User: How can a small helical binder grip a surface where greasy leucines sit among charged side chains? The target is a zinc-ribbon domain-containing protein from Desulfofustis.

Target sequence: MEVCPVCGNEVAIDAATCPFCGATVCRETGNGKKLAPLSRTVNLKQGLPVVDVALQRMNGELALAEALGIRVLIFIHGYGSSGKGGRIRDECRKVLDEMVHHRRLRAVIAGEELHRRTGAGKMLLRRFPRLAEDCATVFNNPGVTVAVL

Starting minibinder, 92 residues: SGLSRRARRMLKRILIALSEQAQQGGKISATTLRMIRRAIKQIEKDIKRTKDKRKKRDIKEIRRRLKEIDRKLDRGEMSLSAAIELLAEILR

Here is the predicted structure of the unmutated complex.
Amino acid sequence: MEVCPVCGNEVAIDAATCPFCGATVCRETGNGKKLAPLSRTVNLKQGLPVVDVALQRMNGELALAEALGIRVLIFIHGYGSSGKGGRIRDECRKVLDEMVHHRRLRAVIAGEELHRRTGAGKMLLRRFPRLAEDCATVFNNPGVTVAVL
Amino acid sequence: SGLSRRARRMLKRILIALSEQAQQGGKISATTLRMIRRAIKQIEKDIKRTKDKRKKRDIKEIRRRLKEIDRKLDRGEMSLSAAIELLAEILR
Repeated sequence: MEVCPVCGNEVAIDAATCPFCGATVCRETGNGKKLAPLSRTVNLKQGLPVVDVALQRMNGELALAEALGIRVLIFIHGYGSSGKGGRIRDECRKVLDEMVHHRRLRAVIAGEELHRRTGAGKMLLRRFPRLAEDCATVFNNPGVTVAVL
Repeated sequence: SGLSRRARRMLKRILIALSEQAQQGGKISATTLRMIRRAIKQIEKDIKRTKDKRKKRDIKEIRRRLKEIDRKLDRGEMSLSAAIELLAEILR
């Protein structure tokens, strides 16, 4: 048994998520295999923040993911009711693209470009099979951006 | 660093708690402040048991930074996002 890092409840040593709070749990199994770090979903638009606050939130979550060994961050930012890009989306993607350029991230994929059977989506699911459990809310979704660490 | 495995685990739990509170737009909870203070107590034990002078100095600096985070969060003088970044640096 291990302790959940978010709520403090005891969870099975081989659990990928906490059954009490839903947080991702990174641990090794009893047979020596490591559970791969899973995704973490971050809502950048919660509370309708100004862009600078959303960017600070994103930067904090990137630092957190690095410290905890999380491999995939799913940023929820929206894109605007008229189909135009949202300001949070555009500025966040600009920062994330620069991080890929400077090799601080392995990849950044727009949610609208993620498809299960082709391209980046297929490769993402091959590398991180557990993301298939989240695909309905992440794939083909212009309100989401995925960062791979 | 010379932090014990227990201290590092406690800091990781604090990091997650801060993130959840930041995403919900809330103030730091009394429970999370108590978690920080318990981690400081554990770090004081790590200092006492550490004999290497350089490691001891590093652990004392971590204690100092955590006490500052505790104080500023308690007074509302530090954002949760800033605290997350500082705590993540300690764990790096």

Expert: It has to cover the nonpolar patch while giving nearby charges suitable partners. All structures and binding outcomes here are computed, not measured.

On binder helix 1, Lys12, Leu15 and Ile16 gather around target Leu68. Binder Ser19 hydrogen-bonds to target Arg40 and Glu61, and binder Glu20 pairs with that arginine. On helix 4, Ile84, Glu85 and Ala88 lie along the target helix bearing Gly60, Ala63 and Leu64.

User: What does I16W+Q23T do?

Expert: It is predicted to diminish binding, so the start remains the incumbent, the best design so far. Trp16 reaches beyond target Leu68 to residues including Thr24, Pro37 and Ile70. Binder Thr23 hydrogen-bonds to target Arg57, where glutamine only grazed the surface. These added contacts leave the loss unexplained.

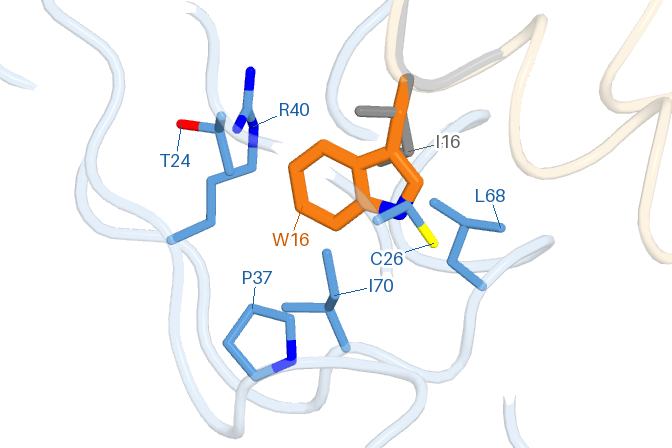
I16W near target Cys26, Pro37, Arg40 and Leu68, with the old side chain gray, the new one orange and target residues blue. These views use one predicted model apiece and draw its polar contacts as dashes; the discussion ignores those that don't recur across predictions.

User: And L15N+L91E?

Expert: A large predicted loss, with no reliable binding arrangement. Binder Leu15 rested against target Leu64 and Leu68, while Leu91 on helix 4 brushed target Ala67. Polar replacements probably suit this greasy patch poorly.

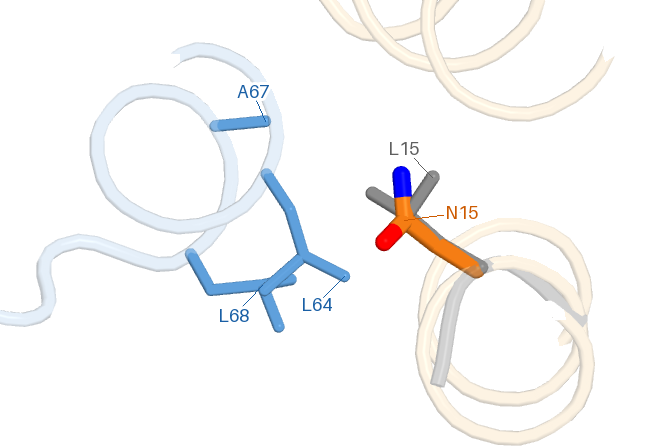
L15N overlaid on the earlier pose, beside target Leu64, Ala67 and Leu68.

User: What about Q23V+R92L?

Expert: The variant is far inferior by the score, and its placement is uncertain. Binder Gln23 skimmed a largely polar area, and Arg92, at the binder's tail, lay near target Glu66. Hydrocarbon cannot offer polar pairing, though such faint contacts hardly explain the drop.

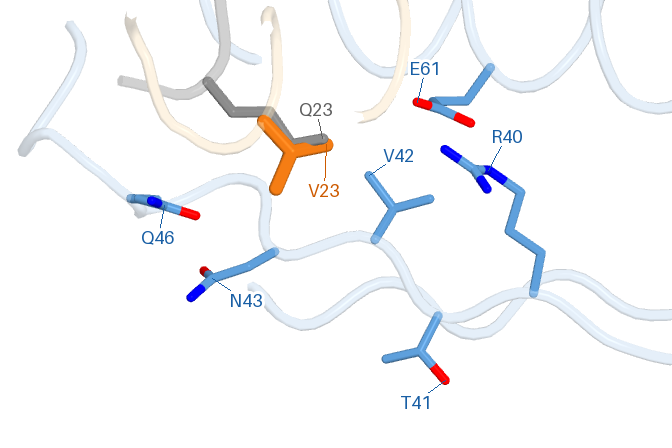
Q23V with target Arg40, Asn43, Gln46 and Glu61.

User: How does I16R+I84T fare?

Expert: The predicted effect is strongly negative, and no dependable complex emerges. The binder's isoleucines covered target Leu68, Gly60 and Leu64. Burying a charge or hydroxyl there likely means shedding water without gaining a partner.

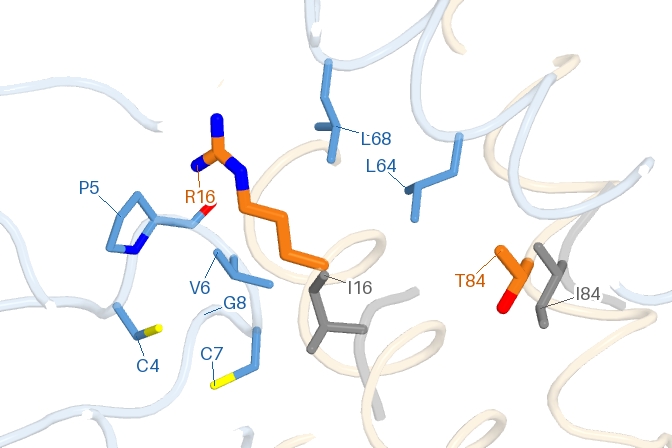
I16R+I84T with target Val6, Cys7, Leu64 and Leu68.

User: And I16L+L87I?

Expert: This is predicted to boost binding and becomes the incumbent. Leu16 keeps target Leu68 and adds Val6 and Cys7 as the binder shifts, although binder Leu15 leaves Leu68. Position 87 has no persistent contact before or after, which points toward Leu16, but neither mutation is tested alone.

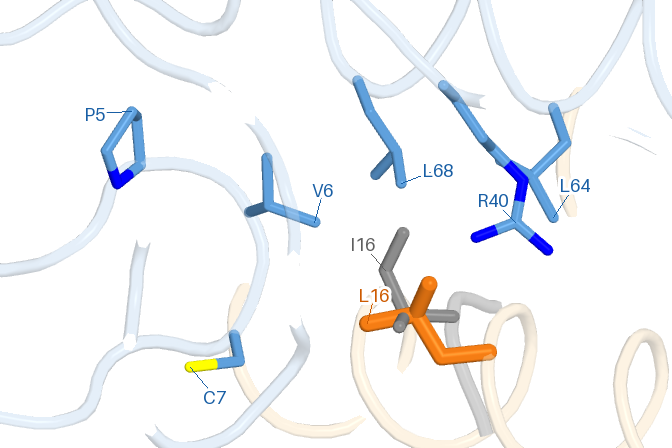
I16L among target Val6, Cys7, Leu64 and Leu68.

User: Building on that, what does I84R+E85A do?

Expert: It brings a large predicted loss, leaving the docking unresolved. In the incumbent, Ile84 lies against target Gly60 and Glu85 against target Asn59. Glycine exposes a flat stretch of helix, plausibly a poor seat for charged arginine.

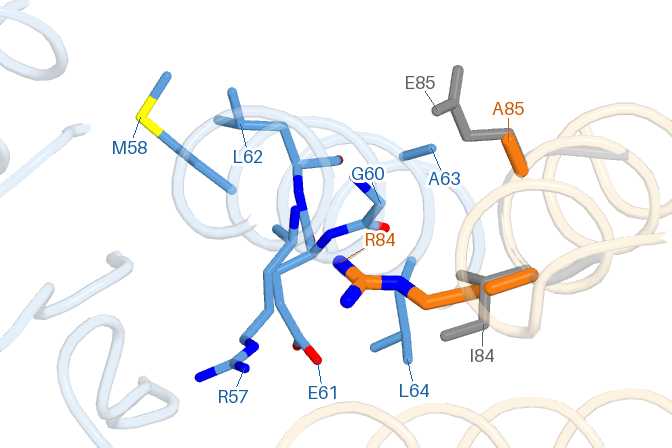
I84R+E85A overlaid on the earlier pose, facing target Arg57, Gly60, Glu61 and Leu64.

User: What about R9T+Q23G+S81T+L91S?

Expert: It is far inferior by the score. Thr9 gives up arginine's contact with target Gly8, and Ser91 loses leucine's with target Ala67. Thr81 still meets target Gln56, while Gly23 stays marginal. The binder shifts and finds other contacts, apparently too little compensation.

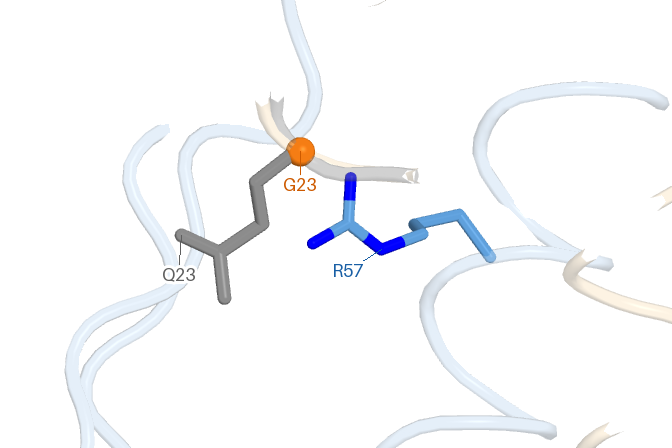
Q23G near target Arg57, with the old binder superimposed on the new pose.

User: And K12L+E85K?

Expert: The predicted effect is negative. Leu12 adds target Lys34 and Ala67 to its Leu68 contact, but Lys85 loses target Asn59. As the binder moves, its Leu15 and Leu16 release target Leu64, Val6 and Leu68, which may outweigh new salt bridges elsewhere.

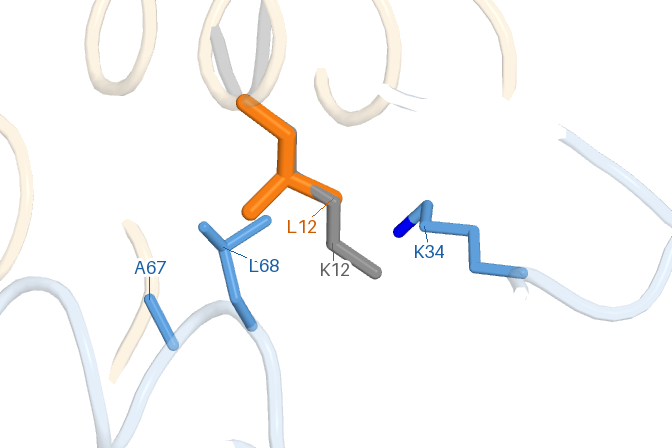
K12L beside target Lys34, Ala67 and Leu68, in the new pose.

User: How about R13L+I84E?

Expert: It is predicted to diminish binding sharply. Binder position 13 makes only glancing contact either way, though the pose changes. Glu84 still sits on target Gly60 but brings negative charge close to Glu61, so repulsion is a likely contributor.

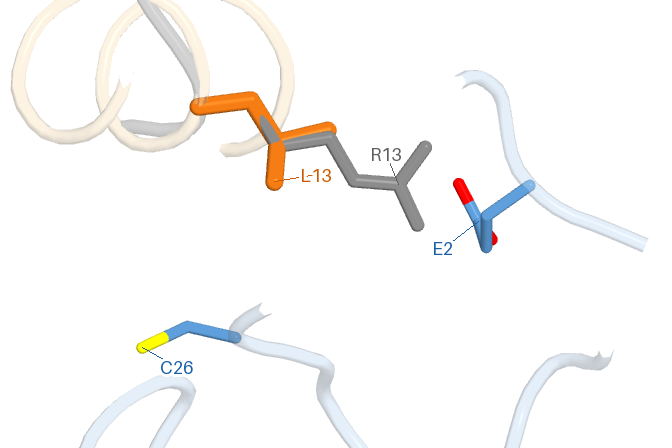
R13L with target Glu2 and Cys26, in the new pose.

User: What happens with R13M+A88M?

Expert: A large predicted loss follows, without a trustworthy pose. Binder Arg13 was peripheral, whereas Ala88 fitted against target Ala63. Methionine may be too bulky for that close approach between helices.

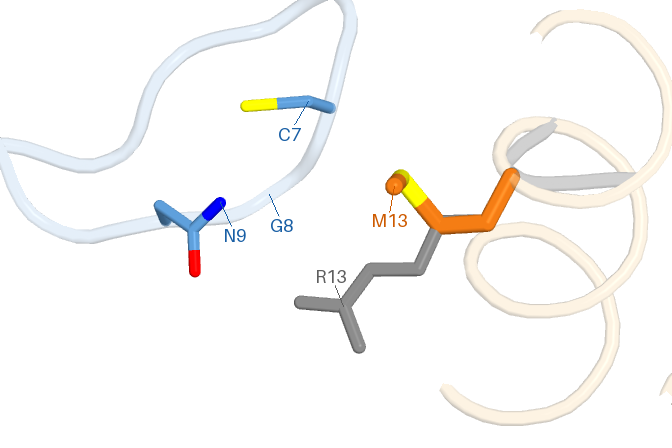
R13M overlaid on the earlier pose, near target Cys7, Gly8 and Asn9.

User: And K12V+Q23Y+L91S+R92K?

Expert: This variant is far inferior by the score and cannot be placed reliably. Binder Lys12 and Leu91 touched target Leu68 and Ala67, Arg92 formed a salt bridge with target Glu66, and Gln23 was scarcely engaged. With several contacts altered together, the cause is unclear.

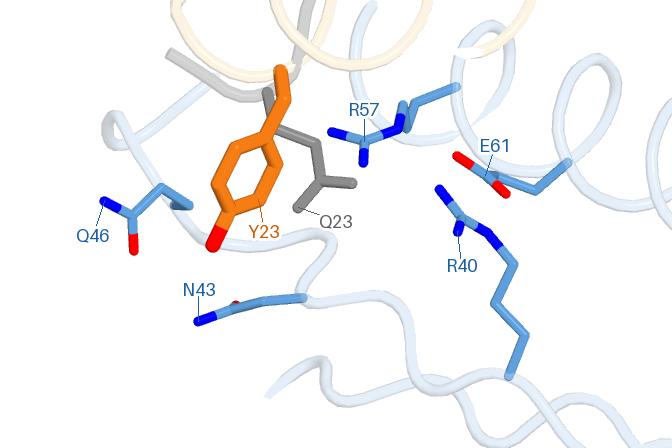
Q23Y with target Arg40, Gln46, Arg57 and Glu61.

User: What does L16D+A22D do?

Expert: Its predicted effect is strongly negative, with no convincing complex. Binder Leu16 nestled among target Val6, Cys7 and Leu68, while Ala22 only brushed target Arg57. Short, charged aspartate probably cannot replace leucine's nonpolar packing.

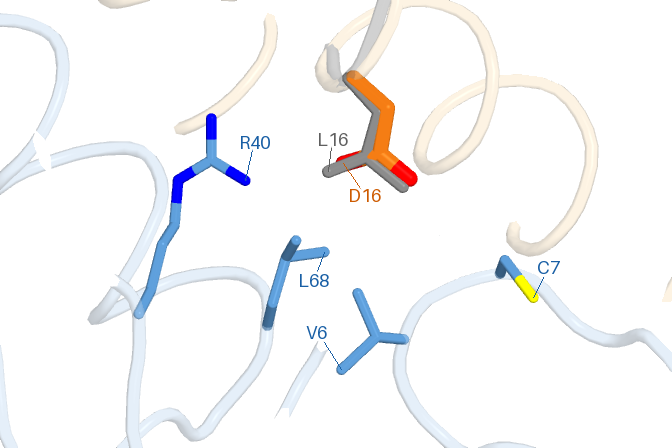
L16D overlaid on the earlier pose, among target Val6, Cys7, Arg40 and Leu68.

User: And I84V+R92N?

Expert: Predicted binding is essentially unchanged, so the incumbent stays. In a shifted pose, Val84 keeps target Gly60 and adds Leu64. Asn92 trades the salt bridge for hydrogen bonds to the target backbone at Ala63 and Ala67. The exchanges may roughly balance.

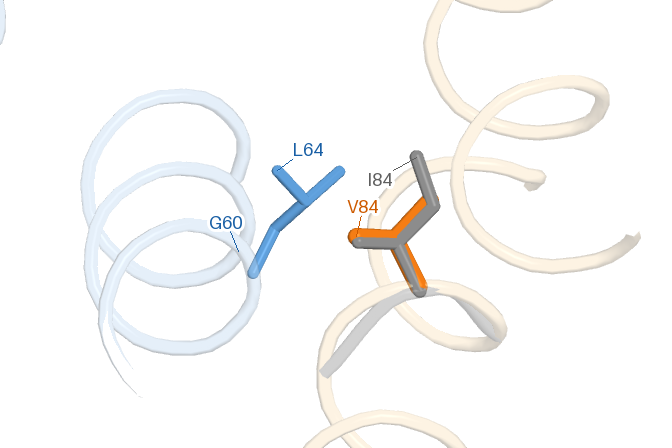
I84V against target Gly60 and Leu64, in the new pose.

User: What about S81F+I84M?

Expert: A predicted gain makes this the incumbent. Where serine met only target Gln56, Phe81 also lies against Arg57. Met84 extends from target Gly60 to Glu61 and Leu64. Polar side chains have hydrocarbon stems, and covering these may help, though the mutations' shares cannot be separated.

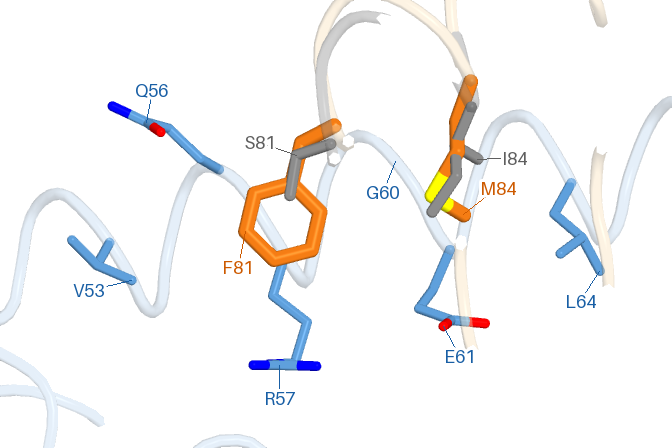
S81F+I84M along target Gln56, Arg57, Gly60, Glu61 and Leu64.

User: And Q21D+Q23T+I62A+M84I?

Expert: It is superior by the score and is carried forward. Thr23 replaces a glancing contact with a hydrogen bond to target Arg57. Restored Ile84 retains only target Gly60, binder Leu91 leaves target Ala67, and binder positions 21 and 62 make no lasting contact either way. The hydrogen bond may help, but it also appears in the inferior I16W+Q23T, so it guarantees no gain.

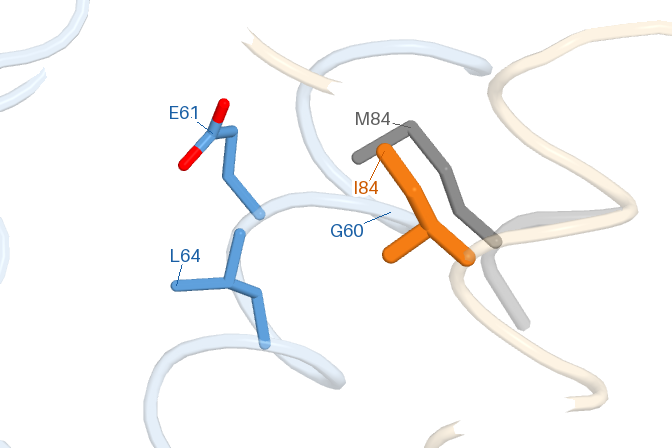
M84I beside target Gly60, Glu61 and Leu64.

User: Which design ranks highest overall?

Expert: That variant, which is far superior to the start by the score. It carries I16L+Q21D+Q23T+I62A+S81F+L87I, and its interface is modelled with confidence.

Final sequence: SGLSRRARRMLKRILLALSEDATQGGKISATTLRMIRRAIKQIEKDIKRTKDKRKKRDIKEARRRLKEIDRKLDRGEMSLFAAIELIAEILR

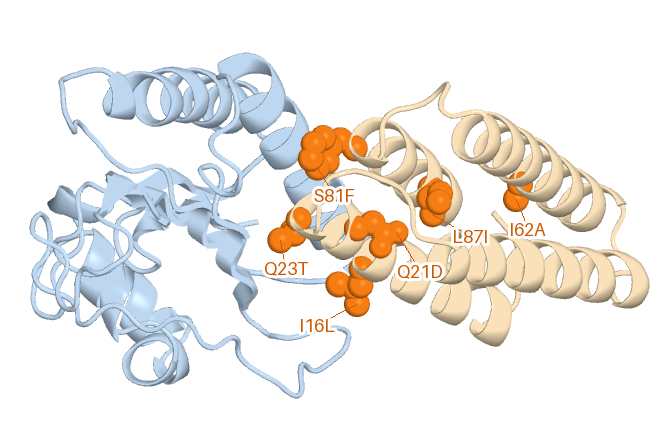
The final complex, with the target pale blue, the binder pale orange and side chains that differ from the start as orange spheres.

User: So what does this target want from a binder?

Expert: The predictions favor a nonpolar center with polar partners around it. On helix 1, that means Leu15 and Leu16 over the target patch of Leu35, Leu64 and Leu68, with Lys12 alongside. Small hydroxyl side chains supply hydrogen bonds: Ser19 to target Arg40 and Glu61, and Thr23 to target Arg57.

On helix 4, they favor aromatic Phe81 across target Gln56 and Arg57, isoleucine, valine or methionine at 84 over target Gly60, and small Ala88 opposite target Ala63. Binder Glu85 rests on target Asn59, and the terminal Arg92 pairs with target Glu66.

They disfavor charge or great bulk at binder position 16, polar residues at 15, 84 and 91, and a long side chain at 88. Since every variant combines mutations, each of these preferences remains an inference.